# Design review: a minibinder for DNA polymerase III subunit chi

Target, DNA polymerase III subunit chi from Dethiosulfatarculus sandiegensis: MFVMDAVRHEFVNLAKVGLAPEKACARLAASLQAGGERVLILCADETQAREMDRLLWEFDPVSFVPHGLMTEEGAEQEPVLICFGEASNRNQAEILISLYIPELPFTGGFKHVIQFVPAEDGPELKKARDRYRELKNSGMQLMHTTHLN

Starting binder, 74 residues: MSLEFQVKQKLFALVAAGADPETYEALREEFLDAMDAIRAAGGQPSETLGLAFRRLLIAIEQAREEAEERRRRQ

Predicted starting complex, target first:
Amino acid sequence: MFVMDAVRHEFVNLAKVGLAPEKACARLAASLQAGGERVLILCADETQAREMDRLLWEFDPVSFVPHGLMTEEGAEQEPVLICFGEASNRNQAEILISLYIPELPFTGGFKHVIQFVPAEDGPELKKARDRYRELKNSGMQLMHTTHLN
Amino acid sequence: MSLEFQVKQKLFALVAAGADPETYEALREEFLDAMDAIRAAGGQPSETLGLAFRRLLIAIEQAREEAEERRRRQ
Repeated sequence: MFVMDAVRHEFVNLAKVGLAPEKACARLAASLQAGGERVLILCADETQAREMDRLLWEFDPVSFVPHGLMTEEGAEQEPVLICFGEASNRNQAEILISLYIPELPFTGGFKHVIQFVPAEDGPELKKARDRYRELKNSGMQLMHTTHLN
Repeated sequence: MSLEFQVKQKLFALVAAGADPETYEALREEFLDAMDAIRAAGGQPSETLGLAFRRLLIAIEQAREEAEERRRRQ
């Protein structure tokens, strides 16, 4: 069990970044992988996971992101792994990018957790604000990101 | 390991190392052979294998352009 006060939590403000969550995720994953990091992408469902797979293959024809989708044999060997369903750090990632607000205990296995603040009002925005408040009240290291290069 | 895994791993390795057009074109034939073998066994190539194949075609085009540029500089 990891000590949660060692984990950096980053909240990406989608309204200010001006991107759909999947595109922001793809850009972040590509940048982190190019820097040598291992990344787990956690999707809310299989449909979103397949969209992330397509985006990582296609979103930038001049970049290349080695990655796997969890339904593929051997995908956990890749530096970027796309998962849905039960959360599990199958590729021994150091960084979590979660397209939904993950269960807090699961985040303890990472050095850096990236999650999103939706542009639209609704239950997901409430979840993001509640998690931010929870982490702030617990004294966790927090980042609020409003720009992606 | 599956045929899909094998050809995808070769693609990742070639892109990481850089390859000339002929090497990428040989891998293109391996992808086609793998897809044919999957269908012959009664299966269907996965969506992600199709996406990887399309990315390989882009890699071939890029390698051809780089080779042409290199020739002009010599």

The site on the target combined a hydrophobic patch, formed by W57 on a helix and F64 and P66 on the following loop, with an acidic border of D53, E58, E72, E73 and E78. The starting binder met it with helices 1 and 3, while its N-terminal loop reached target E73.

All structures were computed, and every binding outcome was a prediction from those models rather than a measurement. Each variant was built on and compared with the parent sequence, meaning the best design up to that point.

## 1. F12H/Q62N

Relative to the parent sequence, F12H/Q62N greatly weakened the predicted association with the target. Binder F12, on helix 1, had rested against target W57, F64, P66 and E78, whereas histidine kept only F64 and P66. On helix 3, the shorter N62 lost the hydrogen bond from Q62 to the target P61 backbone. Binder Q9, L11 and L51 also lost their respective contacts with target E78, W57 and E58.

A smaller, more polar ring probably suited the hydrophobic patch poorly, although this variant did not separate the two mutations. Neither was kept.

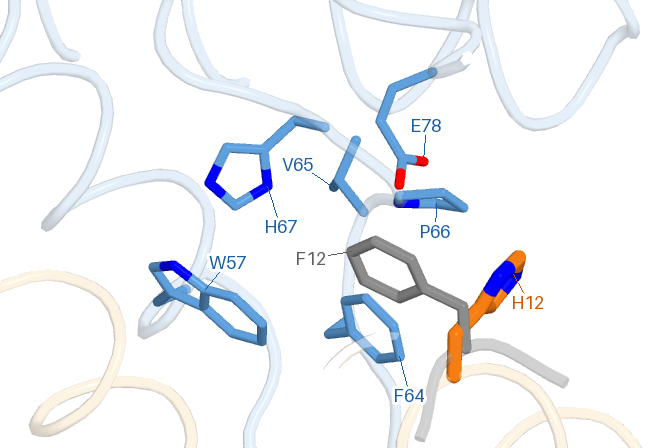
F12H with target W57, F64, P66 and E78, showing the old side chain in gray, the new one in orange and target residues in blue. Throughout, dashed lines are the polar contacts of just the one model drawn; some don't hold up in repeat predictions, and the text doesn't count them.

## 2. R54Y

What the R54Y variant did to predicted binding was reduce it sharply. Binder R54, on helix 3, had formed a salt bridge with target E58, and with tyrosine there the binder could not be placed reliably on the target. A neutral ring cannot supply that charge pairing, which was a likely cause. The arginine stayed.

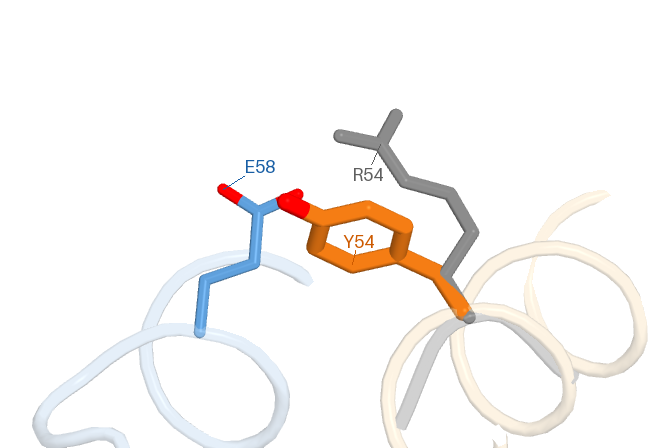
Binder mutation R54Y beside target E58.

## 3. K8E

Adding K8E to the binder was expected to make binding much weaker. Binder K8, on helix 1, had lain against target W57, donated a hydrogen bond to the H67 backbone and formed a salt bridge with E72. The variant yielded no dependable model of the complex. Reversing the charge presumably replaced attraction with repulsion at the acidic border, and the mutation was dropped.

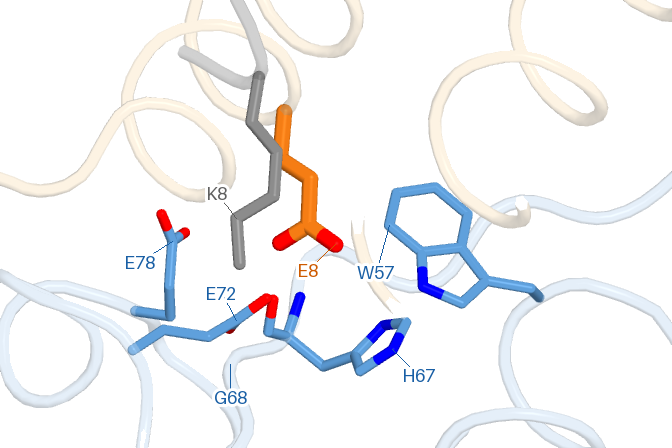
K8E overlaid on the parent's pose, with target W57, H67, E72 and E78.

## 4. F5H

The computed binding verdict for F5H was roughly steady. Binder F5, on helix 1, had contacted target G74 and Q77. Histidine kept the G74 contact and added a hydrogen bond to the target E73 backbone, while binder S2 lost its side-chain bond to E73. The gains and losses may have cancelled, and the parent sequence was retained.

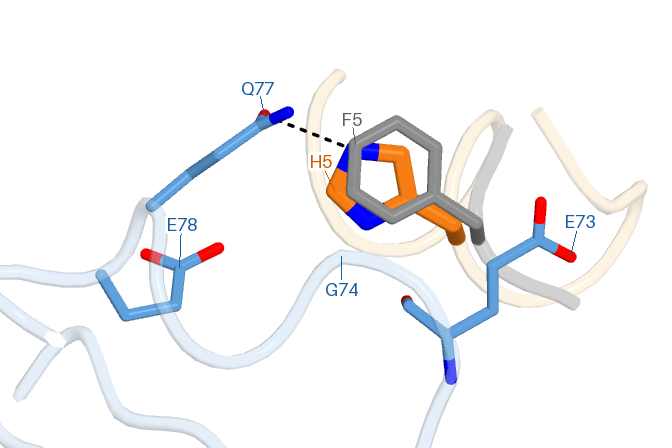
F5H with target E73, G74, Q77 and E78.

## 5. K8P/Q62L

K8P/Q62L, when compared with the parent sequence, produced far looser predicted binding. The mutations removed the lysine that had engaged target W57, H67 and E72 and the glutamine that had bonded to target P61, and no trustworthy bound arrangement emerged. Proline lacks both a positive charge and a backbone NH, so it may also have disturbed helix 1. The share due to Q62L could not be judged here, and both were discarded.

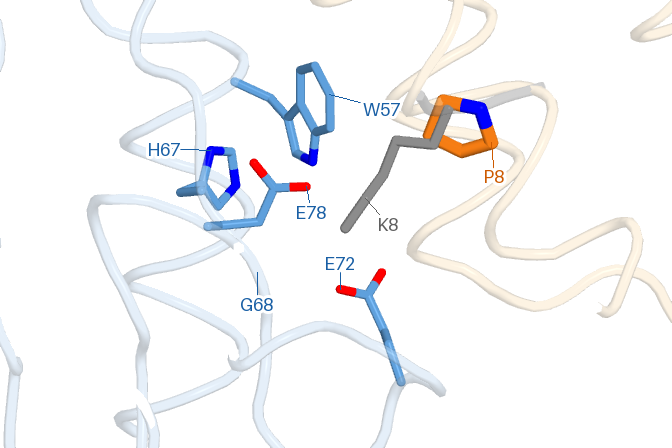
K8P superimposed on the parent's pose, near target W57, H67 and E72.

## 6. K8Q/R55I

Relative to the parent sequence, K8Q/R55I severely weakened the modelled association. Binder R55, on helix 3, had stretched across target W57 and F64 and hydrogen-bonded to the S63 backbone. Isoleucine has no side-chain donor for such a bond, and glutamine at position 8 cannot form a salt bridge with target E72. The binder's placement became uncertain, and either mutation could have been responsible. Neither was carried forward.

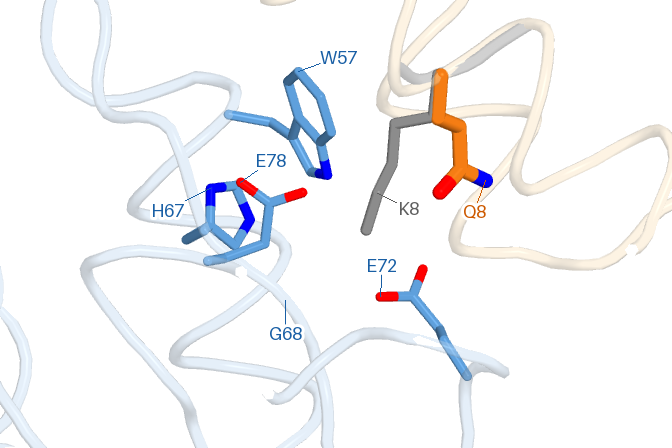
K8Q laid onto the parent's pose, with target W57, H67 and E72.

## 7. A52P/I58V

The predicted effect of A52P/I58V on binding was to reduce it. Both positions lay on helix 3. Binder P52 still touched target W57, as alanine had, while V58 lost the glancing contact that I58 had made with target P61. More tellingly, binder T48 lost its hydrogen bonds to target D53, W57 and E72.

Proline one turn from T48 may have distorted the helix, though the pair alone could not establish that. The parent sequence stood.

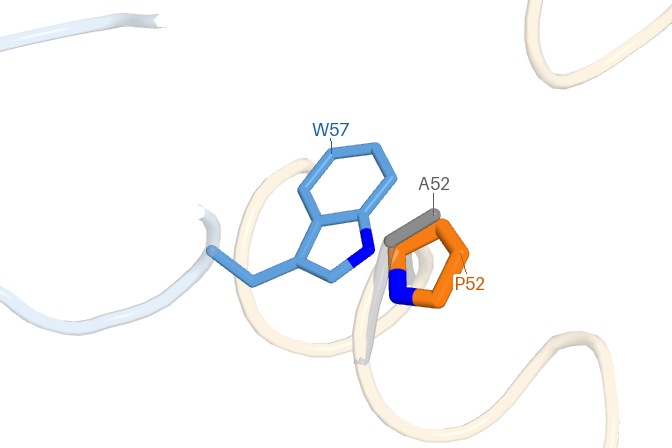
A52P next to target W57.

## 8. F5Y/L51F

Adding F5Y/L51F to the binder was predicted to make binding tighter. On helix 1, Y5 stayed against target G74 and gained a hydrogen bond to Q77. On helix 3, L51 had contacted target R54, W57 and E58, whereas F51 covered target D53, R54 and W57.

The tyrosine hydroxyl plausibly suited the polar edge of the site, and phenylalanine may have offered a broader face to the target helix. Neither could be credited alone, and both entered the parent sequence.

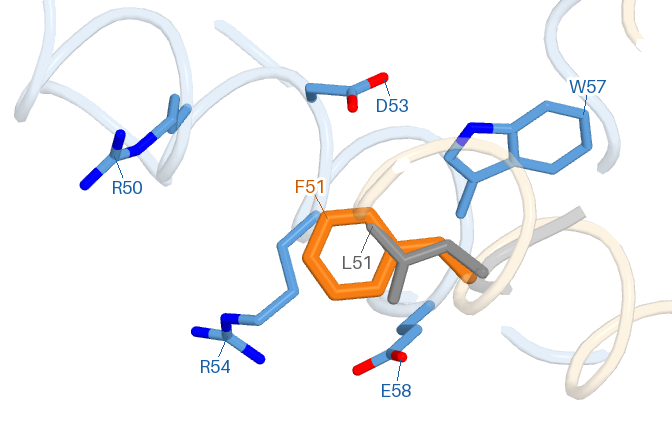
L51F among target R50, D53, R54, W57 and E58.

## 9. Q62L

For Q62L, the predicted verdict was essentially no change in binding. Leucine gave up the hydrogen bond to the target P61 backbone and only grazed that residue. The bond therefore seemed dispensable, which pointed toward F12H and K8P as the main liabilities in variants 1 and 5. The parent sequence kept Q62.

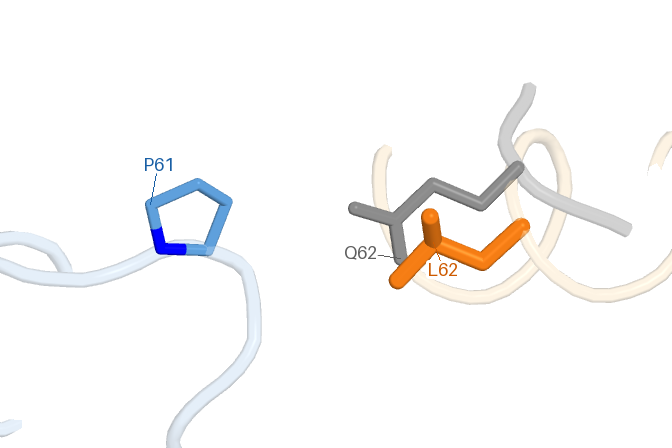
Q62L alongside target P61.

## 10. T48Y

Compared with the parent sequence, T48Y produced much looser computed binding. Binder T48, on helix 3, had hydrogen-bonded to target D53, W57 and E72 while sitting against E72. With tyrosine, the model settled on no convincing complex. Both residues carry a hydroxyl, but tyrosine holds it at the far end of a bulky ring that probably could not fit the same space. Threonine was retained.

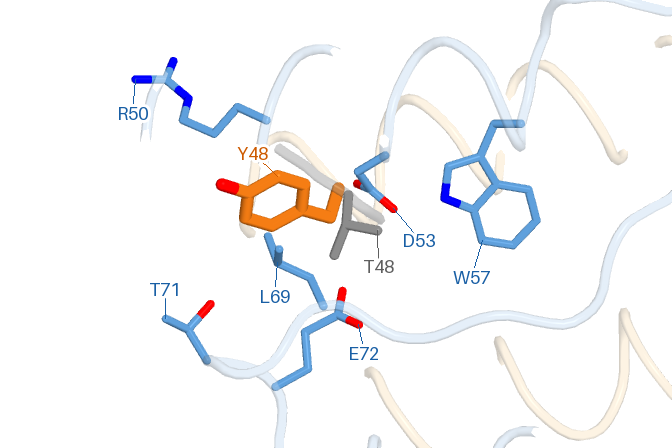
T48Y with target R50, D53, W57 and E72.

## 11. L11S

Against the parent sequence, L11S greatly weakened the predicted association. Binder L11, on helix 1, had nestled against both target W57 and F64, whereas serine only brushed F64. The small polar side chain likely left these aromatic rings poorly covered, and it was not adopted.

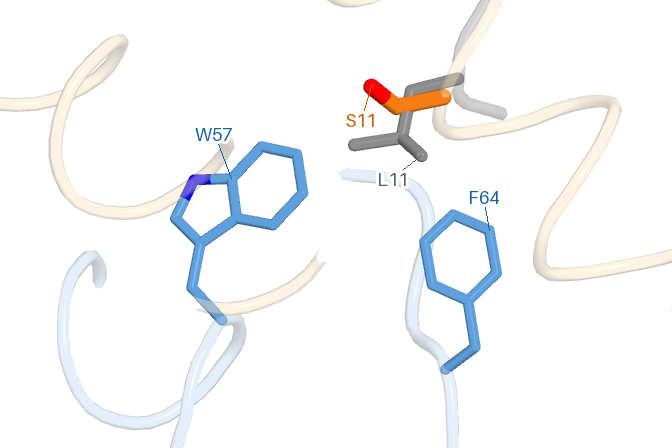
L11S beside target W57 and F64.

## 12. I58V

What I58V alone did to predicted binding was improve it. In the current parent, binder I58 on helix 3 lay against target P61, and valine did the same, so the contacts did not explain the gain. The result supported proline as the problem in variant 7, although the parent had changed since then. I58V was carried forward.

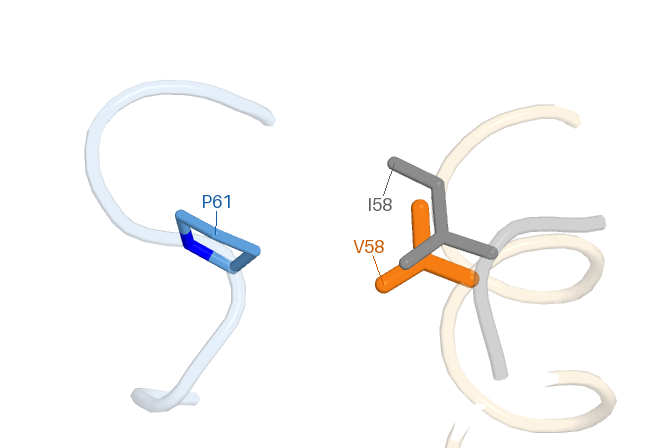
I58V next to target P61.

## 13. A59T

Adding A59T was expected to tighten binding. Binder A59, on helix 3, had made no consistent contact with the target, and threonine only skimmed target F64. The larger change came one turn away, where binder R55 gained hydrogen bonds to the backbones of target W57 and D60, along with packing against P61.

Threonine may thus have acted indirectly, helping the arginine settle along the target loop. A59T joined the parent sequence.

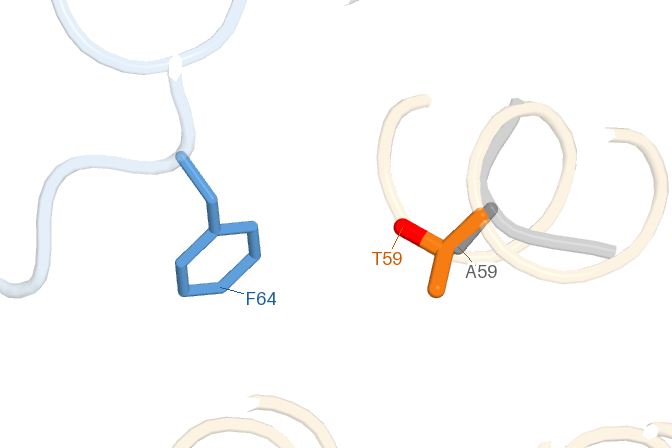
A59T with target F64.

## 14. L11D/R54M

The computed binding verdict for L11D/R54M was far worse, and the binder's position on the target could not be resolved. Aspartate put a negative charge where binder L11 had covered target W57 and F64, and methionine removed the charge that binder R54 had paired with target E58. Both positions had been sensitive on their own, so both mutations may have contributed. Neither was kept.

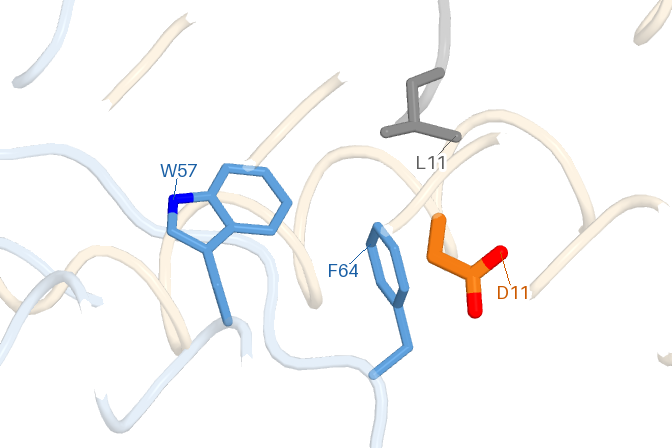
L11D overlaid on the parent's pose, with target W57 and F64.

## 15. F51T

F51T, set against the parent sequence, gave far looser predicted binding. Threonine still reached target R54 and W57 but exchanged D53 for E58, and binder M1 lost its contact with target E73. Leucine had touched the same residues as threonine, so the identity of the neighbors said little. The small, polar side chain probably buried much less surface than the ring, and F51 stayed.

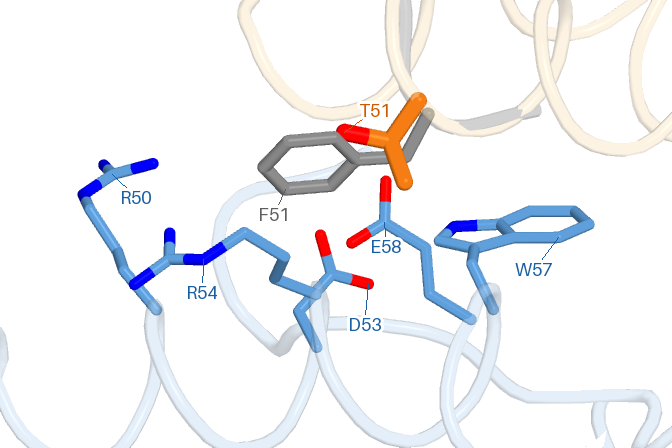
F51T among target D53, R54, W57 and E58.

## 16. S2K

Relative to the parent sequence, S2K weakened the modelled association. Binder S2, in the N-terminal loop, had hydrogen-bonded to target E73 through both backbone and side chain. Lysine scarcely reached E73, and binder M1 and Y5 also lost contact with it. Serine's close fit apparently mattered more here than a complementary charge, and the mutation was dropped.

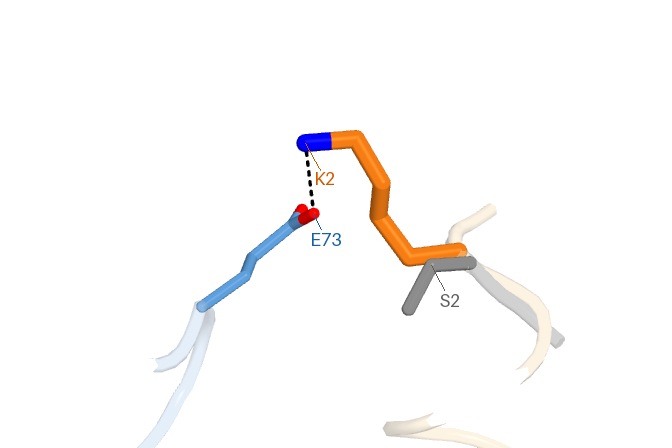
S2K beside target E73.

## Final design and what the target wants

The best design carried F5Y/L51F/I58V/A59T. It was predicted to bind far better than the starting binder, and its interface was modelled with confidence.

Final binder: MSLEYQVKQKLFALVAAGADPETYEALREEFLDAMDAIRAAGGQPSETLGFAFRRLLVTIEQAREEAEERRRRQ

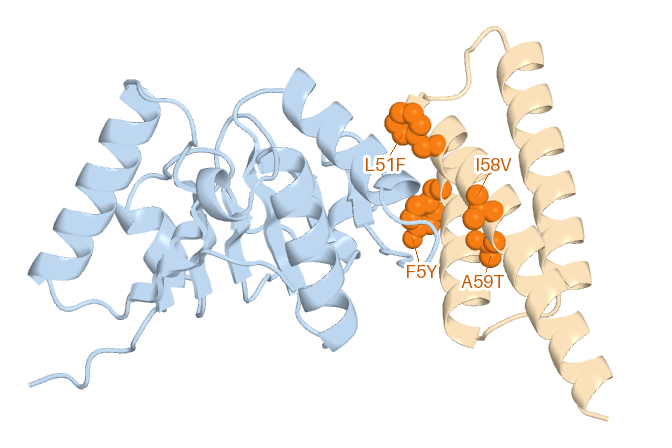
The final complex, with the target in pale blue, the binder in pale orange and the side chains that differ from the start as orange spheres.

The predictions favored substantial hydrophobic side chains over the target's W57 and F64 patch: leucine at binder position 11 and phenylalanine at 12 and 51. Around that core, they favored binder K8 and R54 opposite target E72 and E58, and small hydroxyl-bearing residues at binder positions 2 and 48. Binder R55 followed the backbone of the target loop, although it was never mutated alone. At the margins, binder V58 and T59 were each favored, Y5 was favored together with F51, and positions 5 and 62 tolerated some change.

The models argued against smaller or polar residues over the aromatic patch, loss of either positive charge at 8 or 54, bulk at 48 and, on the evidence of paired mutations, proline within the contacting helices. They also argued against trading a well-placed serine for lysine merely because the nearby target surface was acidic.